Interviewer: The site on our target, a PIN domain-containing protein from Catellatospora, mixes greasy helical side chains with acidic ones, beside an exposed stretch of backbone. How does a nanobody satisfy all three?

The target sequence: MNIHVVLDSSALAAYARLDSLAVGELITVVAENGGTVGVPAPVFADTYRVVDGDERKRLTRLLTDDLYTLILPMLADDLLDVAELSLRLPLPLAHAVTQTRRHGASLATFEPGTVRADLDDYDVLSLN

The starting nanobody: QVKLQESGGGLVQPGGSLRLSCASSVPLSDFLVYGWYRQAPGKQRELVAGISVNGRTTYADSVKGRFTISRDDAKNTVFLQMNSLTTEDTAVYYCNALALGGNSIEQYWGQGTQVTVSS

Here is the predicted structure of the unmutated complex.
């Protein structure tokens, strides 16, 4: 699977709420370049908890109706990396950083400062 | 320097129509998508409509069926046709453009145009 971009909670929430067009267009650009946007499973769960019912429908539709996104599972092979990062980061973000590294992807986020210690600048796509 | 300039705002009665324009200082194809956002007093800015370089449109649920976004690439201009206006549509409307930079999505904003819907 060719994951080019991983979303954090800030990005997925903005997509669900339609706060910005950035994430929707990013999904399109990634698809046009032959890639997939990854949504870490804990990021999806975290976002679902904090958005409202109509926004939840948009999240659900993204995952069932959009062929260019993929839920990224938390696997046993990831556990130590996720656990170590989760000592300092919220668990969803710890998994997102781990998945970004594993796939050689970029992390798309509205909060690039939160991962500055954990990812090189080239691996962070600021959504502003 | 990219500049976006909105026009076409004003005072209109409920049920009326307005057409907003957003003139871009560069070709529209330089950007992935143009959007119209609005901000009413005391509220957060919200997306109204968007139109991509490929012509694909997105609308907020509150405006579907009443508003139409369009683009004229020859004139470097994006439009928002607003019909069946209500007092809930009163806001400052902003034009926004998104580009993919090296390591960022870059945003450009206009200065806004006031739309007031009042009897």

Designer: Every structure and outcome here is a computed prediction, and none is a laboratory measurement. Numbering runs sequentially along each chain, without an antibody scheme. Initially, the binder's V33, L47, T58 and L98 surround target L21. Its CDR2 loop meets target E25 and E32, while CDR3 pairs backbones with target S126. Each step is compared with the parent sequence, the best design so far.

Interviewer: True or false: N to K at position 54, in CDR2, weakens predicted binding.

Designer: True, it is predicted to bind less tightly. The asparagine hydrogen-bonds to target E32, whereas lysine packs against it and forms a salt bridge. That sounds attractive, but an exposed ion pair may not repay the cost of immobilizing a long side chain. N54 stays.

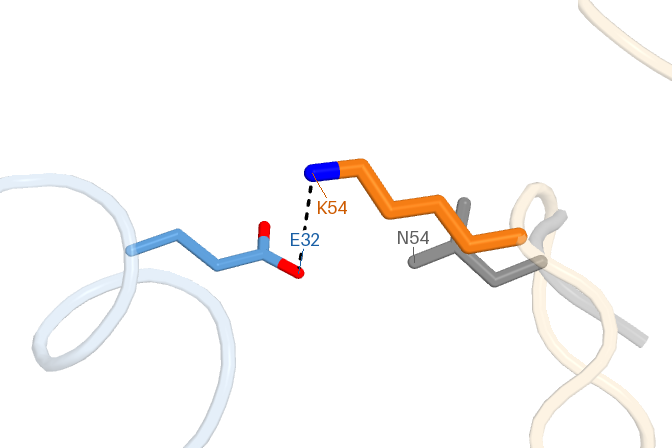
N to K at position 54 beside target E32, with the old side chain gray, the new one orange and target residues blue. The close-ups each come from a single predicted structure, whose polar contacts are dashed; the text follows the consensus of the predictions, so the two can differ.

Interviewer: What outcome is expected from L to V at position 100, in CDR3?

Designer: Probably diminished binding. Leucine grazes target V29 and L125, while valine makes no steady contact, presumably being too short. Binder I105 also loses a backbone hydrogen bond to target N128.

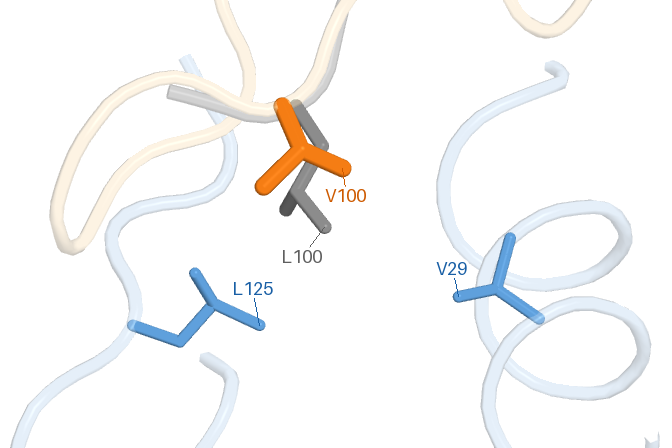
L to V at position 100, with target V29 and L125.

Interviewer: Summarise the consequence of L to I at position 100.

Designer: Essentially unaltered predicted binding, so leucine remains. Isoleucine settles against target L26, and the loop gains contacts with target Y122 and L125 while losing others with L21, S126 and N128. Isoleucine branches like valine but matches leucine in size, which suggests that size matters more here.

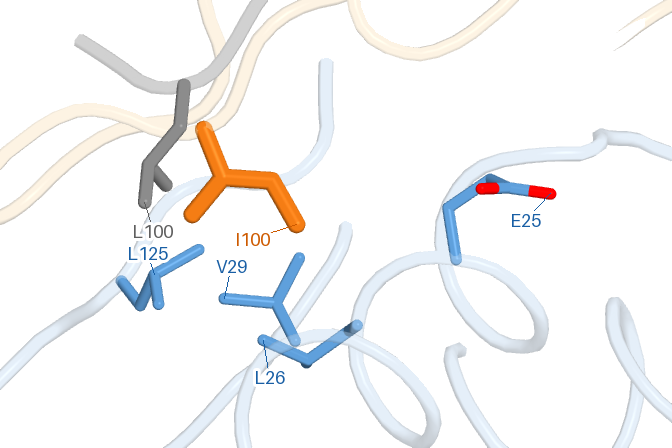
L to I at position 100, with target E25, L26, V29 and L125.

Interviewer: What affinity change is expected for T to F at position 58, in CDR2?

Designer: A predicted decrease. Threonine rests against target L21, whereas the ring lies against L18. A like-charge encounter between binder D61 and target D54 disappears, yet the design still fares worse. The ring may be too bulky for this spot.

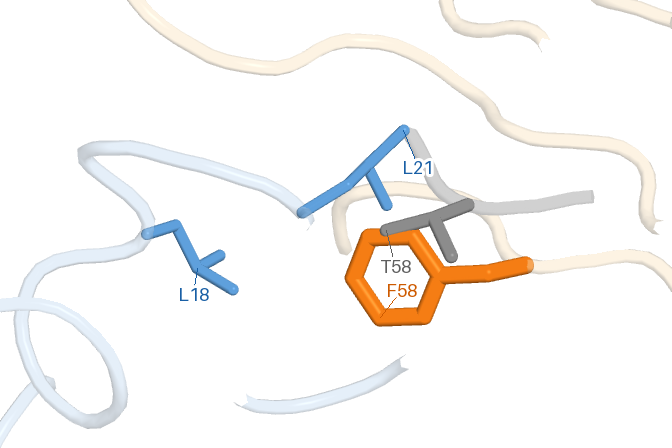
T to F at position 58, with target L18 and L21.

Interviewer: Does L to V at position 98, in CDR3, make a better or a worse binder?

Designer: A worse one, by prediction. Leucine covers target L21 and A22, but valine reaches only A22, and binder T58 loses L21 too. New contacts with target L26 and N128 do not compensate, so covering this hydrophobic patch seems important.

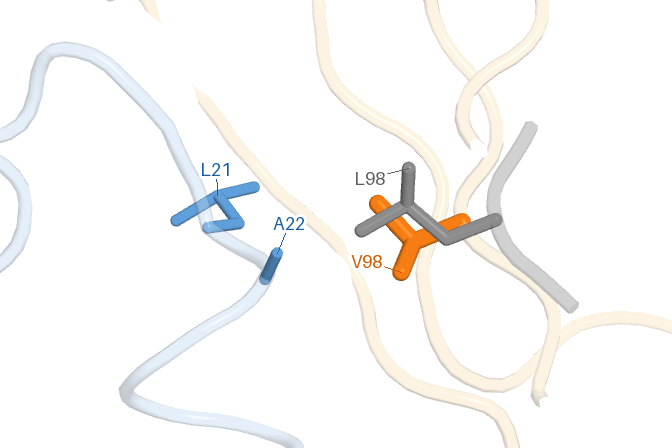
L to V at position 98, with target L21 and A22.

Interviewer: True or false: Y to L at position 34, in CDR1, loosens predicted binding.

Designer: True, the modelled binding is weaker. Both side chains only brush target L21, but binder L32 loses its packing against target V29. The tyrosine may help by holding CDR1 in shape.

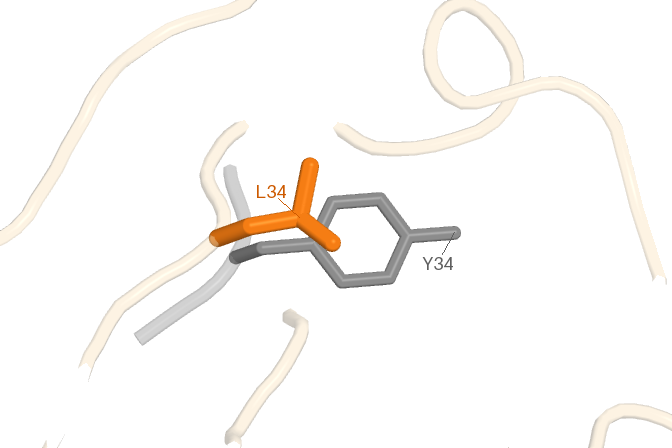
Y to L at position 34, with no target residue near enough to draw.

Interviewer: What is the expected outcome of T to V at position 58?

Designer: Probably unchanged binding, and threonine stays. Valine makes only glancing contact with target L18 and L21, where threonine packs against L21. Their shapes are similar, so the hydroxyl appears dispensable.

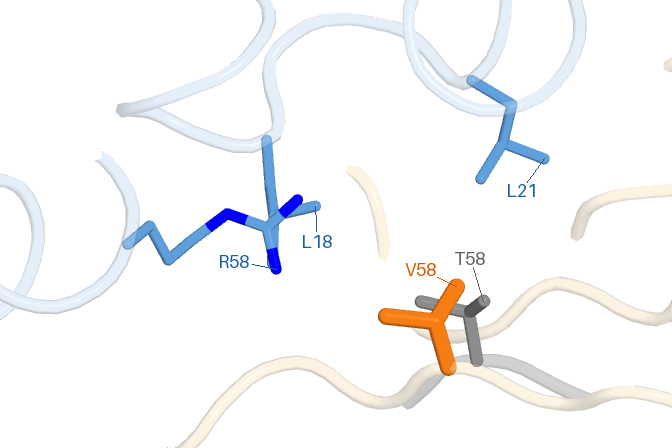
T to V at position 58, with target L18, L21 and R58.

Interviewer: Summarise the effect of S to R at position 52, in CDR2, together with L to S at position 98.

Designer: Greatly reduced predicted binding. In the parent sequence, S52 just reaches target E25 and L98 covers L21 and A22, but the variant cannot be placed reliably on the target. Arginine might crowd the interface and serine might uncover the greasy patch, though the two effects cannot be separated.

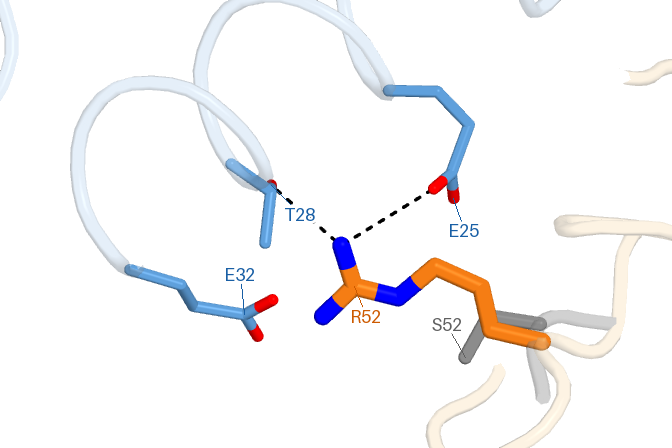
S to R at position 52, with target E25, T28 and E32.

Interviewer: What affinity change is expected for Q to Y at position 107, in CDR3?

Designer: A predicted increase, making this the new parent sequence. Glutamine skims target L127 and N128, while tyrosine packs against both and hydrogen-bonds to the L127 backbone. A broad ring with a polar tip seems to suit the target's chain end, outweighing the lost contacts of binder S104 with target S126 and binder I105 with target N128.

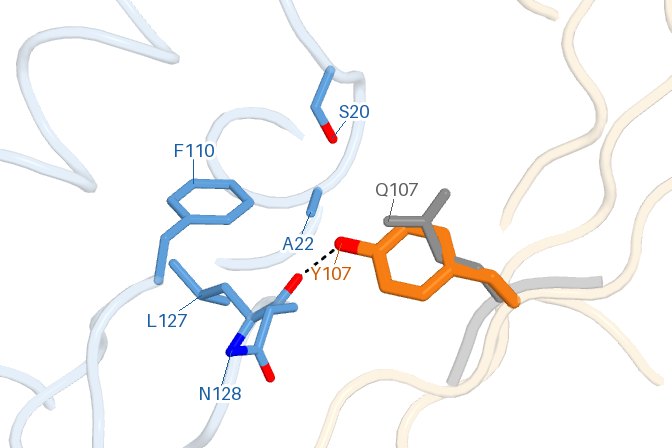
Q to Y at position 107, with target S20, A22, F110, L127 and N128.

Interviewer: Is the binder better or worse with G to S at position 50 and R to A at position 56, both in CDR2?

Designer: Much worse in the prediction, with no trustworthy placement. G50 lies close to target L21, and R56 forms a salt bridge with target E25. Alanine cannot keep that bridge, and serine adds bulk where there may be little room. Either mutation, or both, could be responsible.

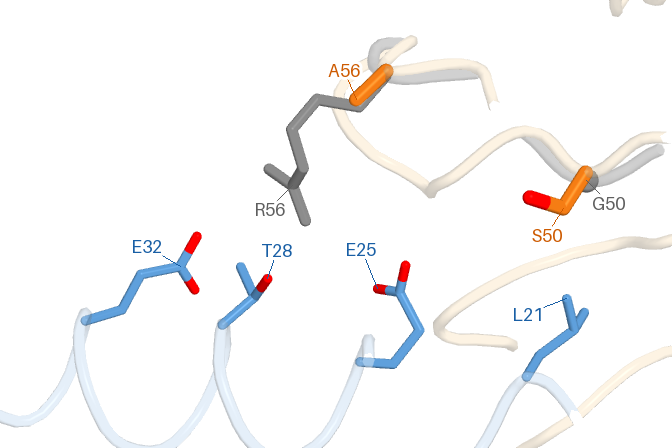
R to A at position 56 and G to S at position 50, with target L21, E25, T28 and E32.

Interviewer: True or false: I to A at position 105, in CDR3, weakens predicted binding.

Designer: False; it is predicted to bind more tightly and becomes the parent sequence. Alanine gives up isoleucine's contact with target A22 but keeps the packing against L127 and the backbone hydrogen bond with S126. Binder L100 now reaches target L26, although Y107 slips off target N128. The smaller side chain may let the loop settle better.

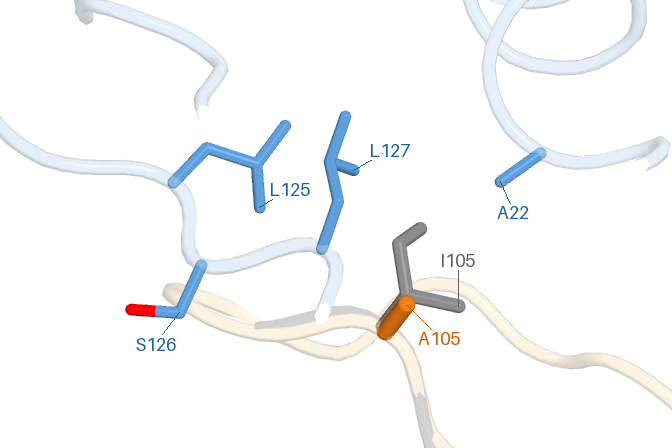
I to A at position 105, with target A22, L125, S126 and L127.

Interviewer: What outcome is expected from S to E at position 104, in CDR3?

Designer: Probably unchanged binding, so serine is retained. Either residue has only fleeting contact with target L125 and S126, and the added charge likely faces water.

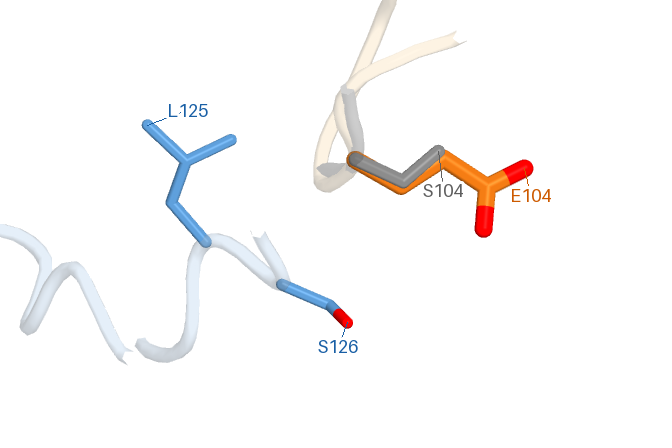
S to E at position 104, with target L125 and S126.

Interviewer: Summarise the consequence of G to E at position 50.

Designer: Sharply reduced predicted binding, with no dependable arrangement of the complex. Glycine sits just off target L21, so glutamate would probably force both bulk and charge against a hydrophobic side chain.

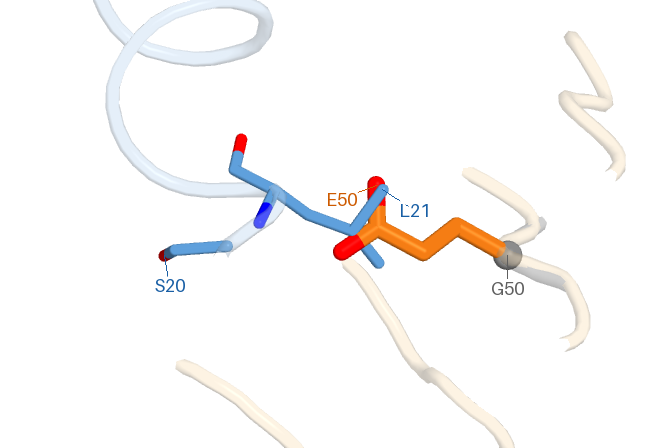
G to E at position 50, laid onto the parent sequence's pose, with target S20 and L21.

Interviewer: What affinity change is expected for T to I at position 58?

Designer: None to speak of in the prediction, and threonine stays. It touches both target L18 and L21 in this parent sequence. Isoleucine keeps only L18, while binder L98 gains contact with target E25. The position seems to tolerate modest branched side chains without rewarding extra hydrophobicity.

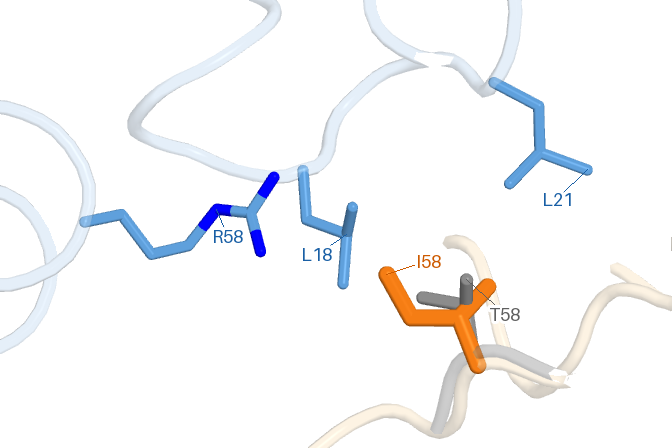
T to I at position 58, with target L18, L21 and R58.

Interviewer: Does Y to M at position 34 give a better or a worse binder?

Designer: A far worse one is predicted. Tyrosine's faint contact with target L21 disappears, which hardly explains so large a drop. Since leucine also fares worse, I infer that the ring supports the binder's own structure.

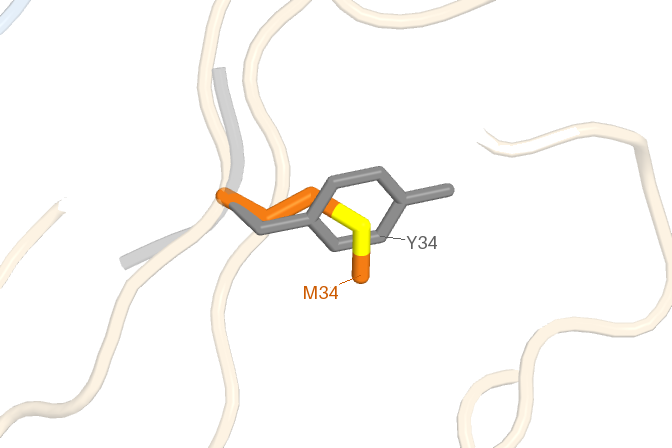
Y to M at position 34, with no target residue near enough to draw.

Interviewer: True or false: V to A at position 33, in CDR1, with N to T at position 103, in CDR3, weakens predicted binding.

Designer: False; the modelled binding is tighter, and both mutations enter the parent sequence. Alanine keeps valine's contact with target E25 but releases L21. Threonine keeps asparagine's backbone bond with target S126 but releases Y122. Meanwhile, binder L98 gains packing against target L21 and E25, binder R56 hydrogen-bonds to target T28, and binder T58 loses L21. The binder may sit better on the helix, but neither mutation can be credited alone.

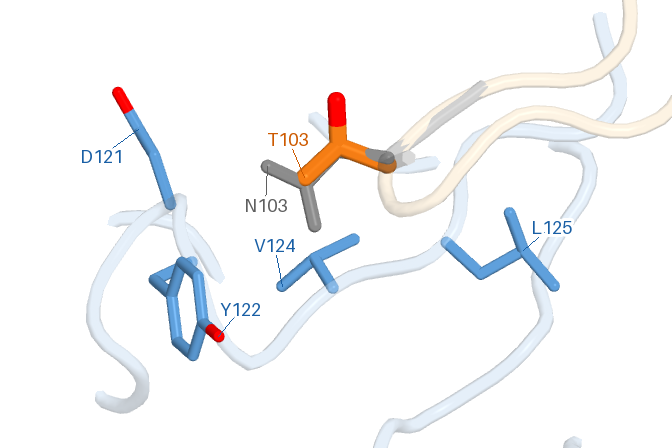
N to T at position 103, with target D121, Y122, V124 and L125.

Interviewer: What outcome is expected from A to T at position 105 with Y to T at position 107?

Designer: Probably diminished binding, so neither is kept. T105 preserves alanine's contacts and adds hydrogen bonds to target N128. T107 packs against N128 but loses tyrosine's packing and hydrogen bond with L127. Binder L100 trades target L26 for L125, and the loop picks up target Y122 and further contact with S126. Losing the ring or enlarging position 105 could each outweigh those gains.

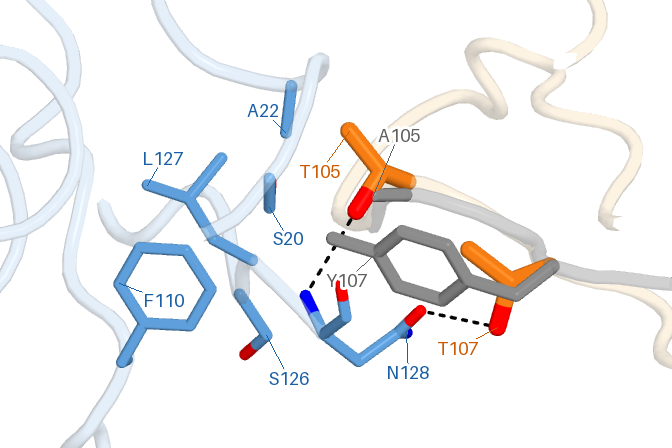
A to T at position 105 and Y to T at position 107, with target S20, A22, F110, S126, L127 and N128.

Interviewer: Summarise the effect of G to S at position 101 with G to N at position 102, both in CDR3.

Designer: Essentially unaltered predicted binding, and the glycines remain. They only graze target L125, as do their replacements, with asparagine also brushing V124. This part of the loop seems peripheral.

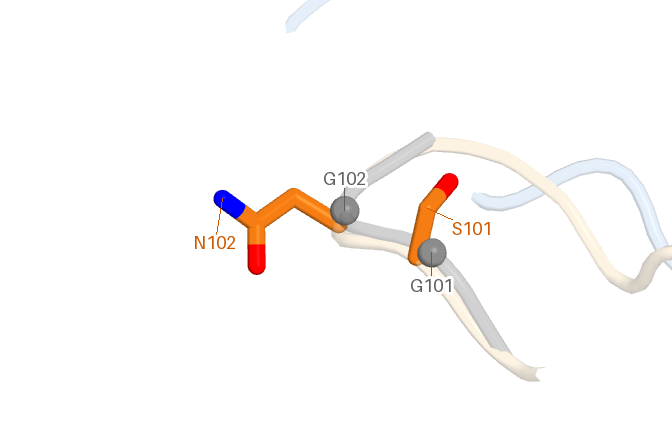
G to N at position 102 and G to S at position 101, with no target residue near enough to draw.

Interviewer: Which design comes out best overall?

Designer: The one with V to A at position 33, N to T at position 103, I to A at position 105 and Q to Y at position 107. It is predicted to bind far better than the starting nanobody, with a confidently modelled interface.

Its sequence: QVKLQESGGGLVQPGGSLRLSCASSVPLSDFLAYGWYRQAPGKQRELVAGISVNGRTTYADSVKGRFTISRDDAKNTVFLQMNSLTTEDTAVYYCNALALGGTSAEYYWGQGTQVTVSS

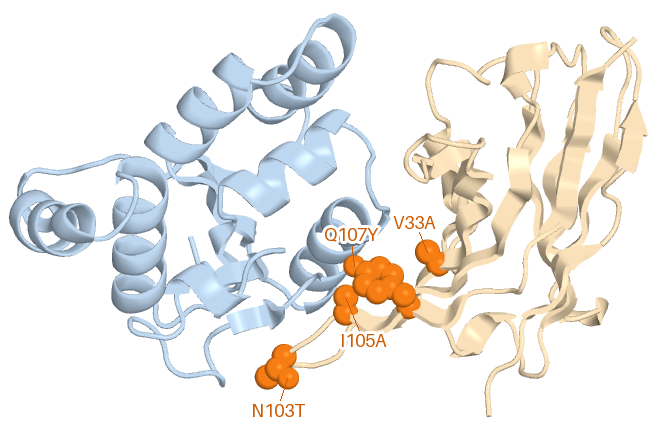
The final complex, with the target pale blue, the binder pale orange and the side chains that differ from the start as orange spheres.

Interviewer: So what does this target want from a binder?

Designer: The predictions favor hydrophobic cover for its helical face: binder L47 and L98 over target L21, leucine or isoleucine at position 100 near target L26, and binder L32 against target V29. At the acidic edge, the best design keeps R56 paired with target E25 and a neutral N54 bonded to target E32. In CDR3, the predictions favor backbone pairing of positions 103 and 105 with target S126, a small residue at 105, and tyrosine at 107 against target L127.

They also favor retaining the binder's G50 and Y34, despite how little either touches the target. Avoid shortening the leucines at 98 and 100, or placing phenylalanine at 58, glutamate at 50 or lysine at 54.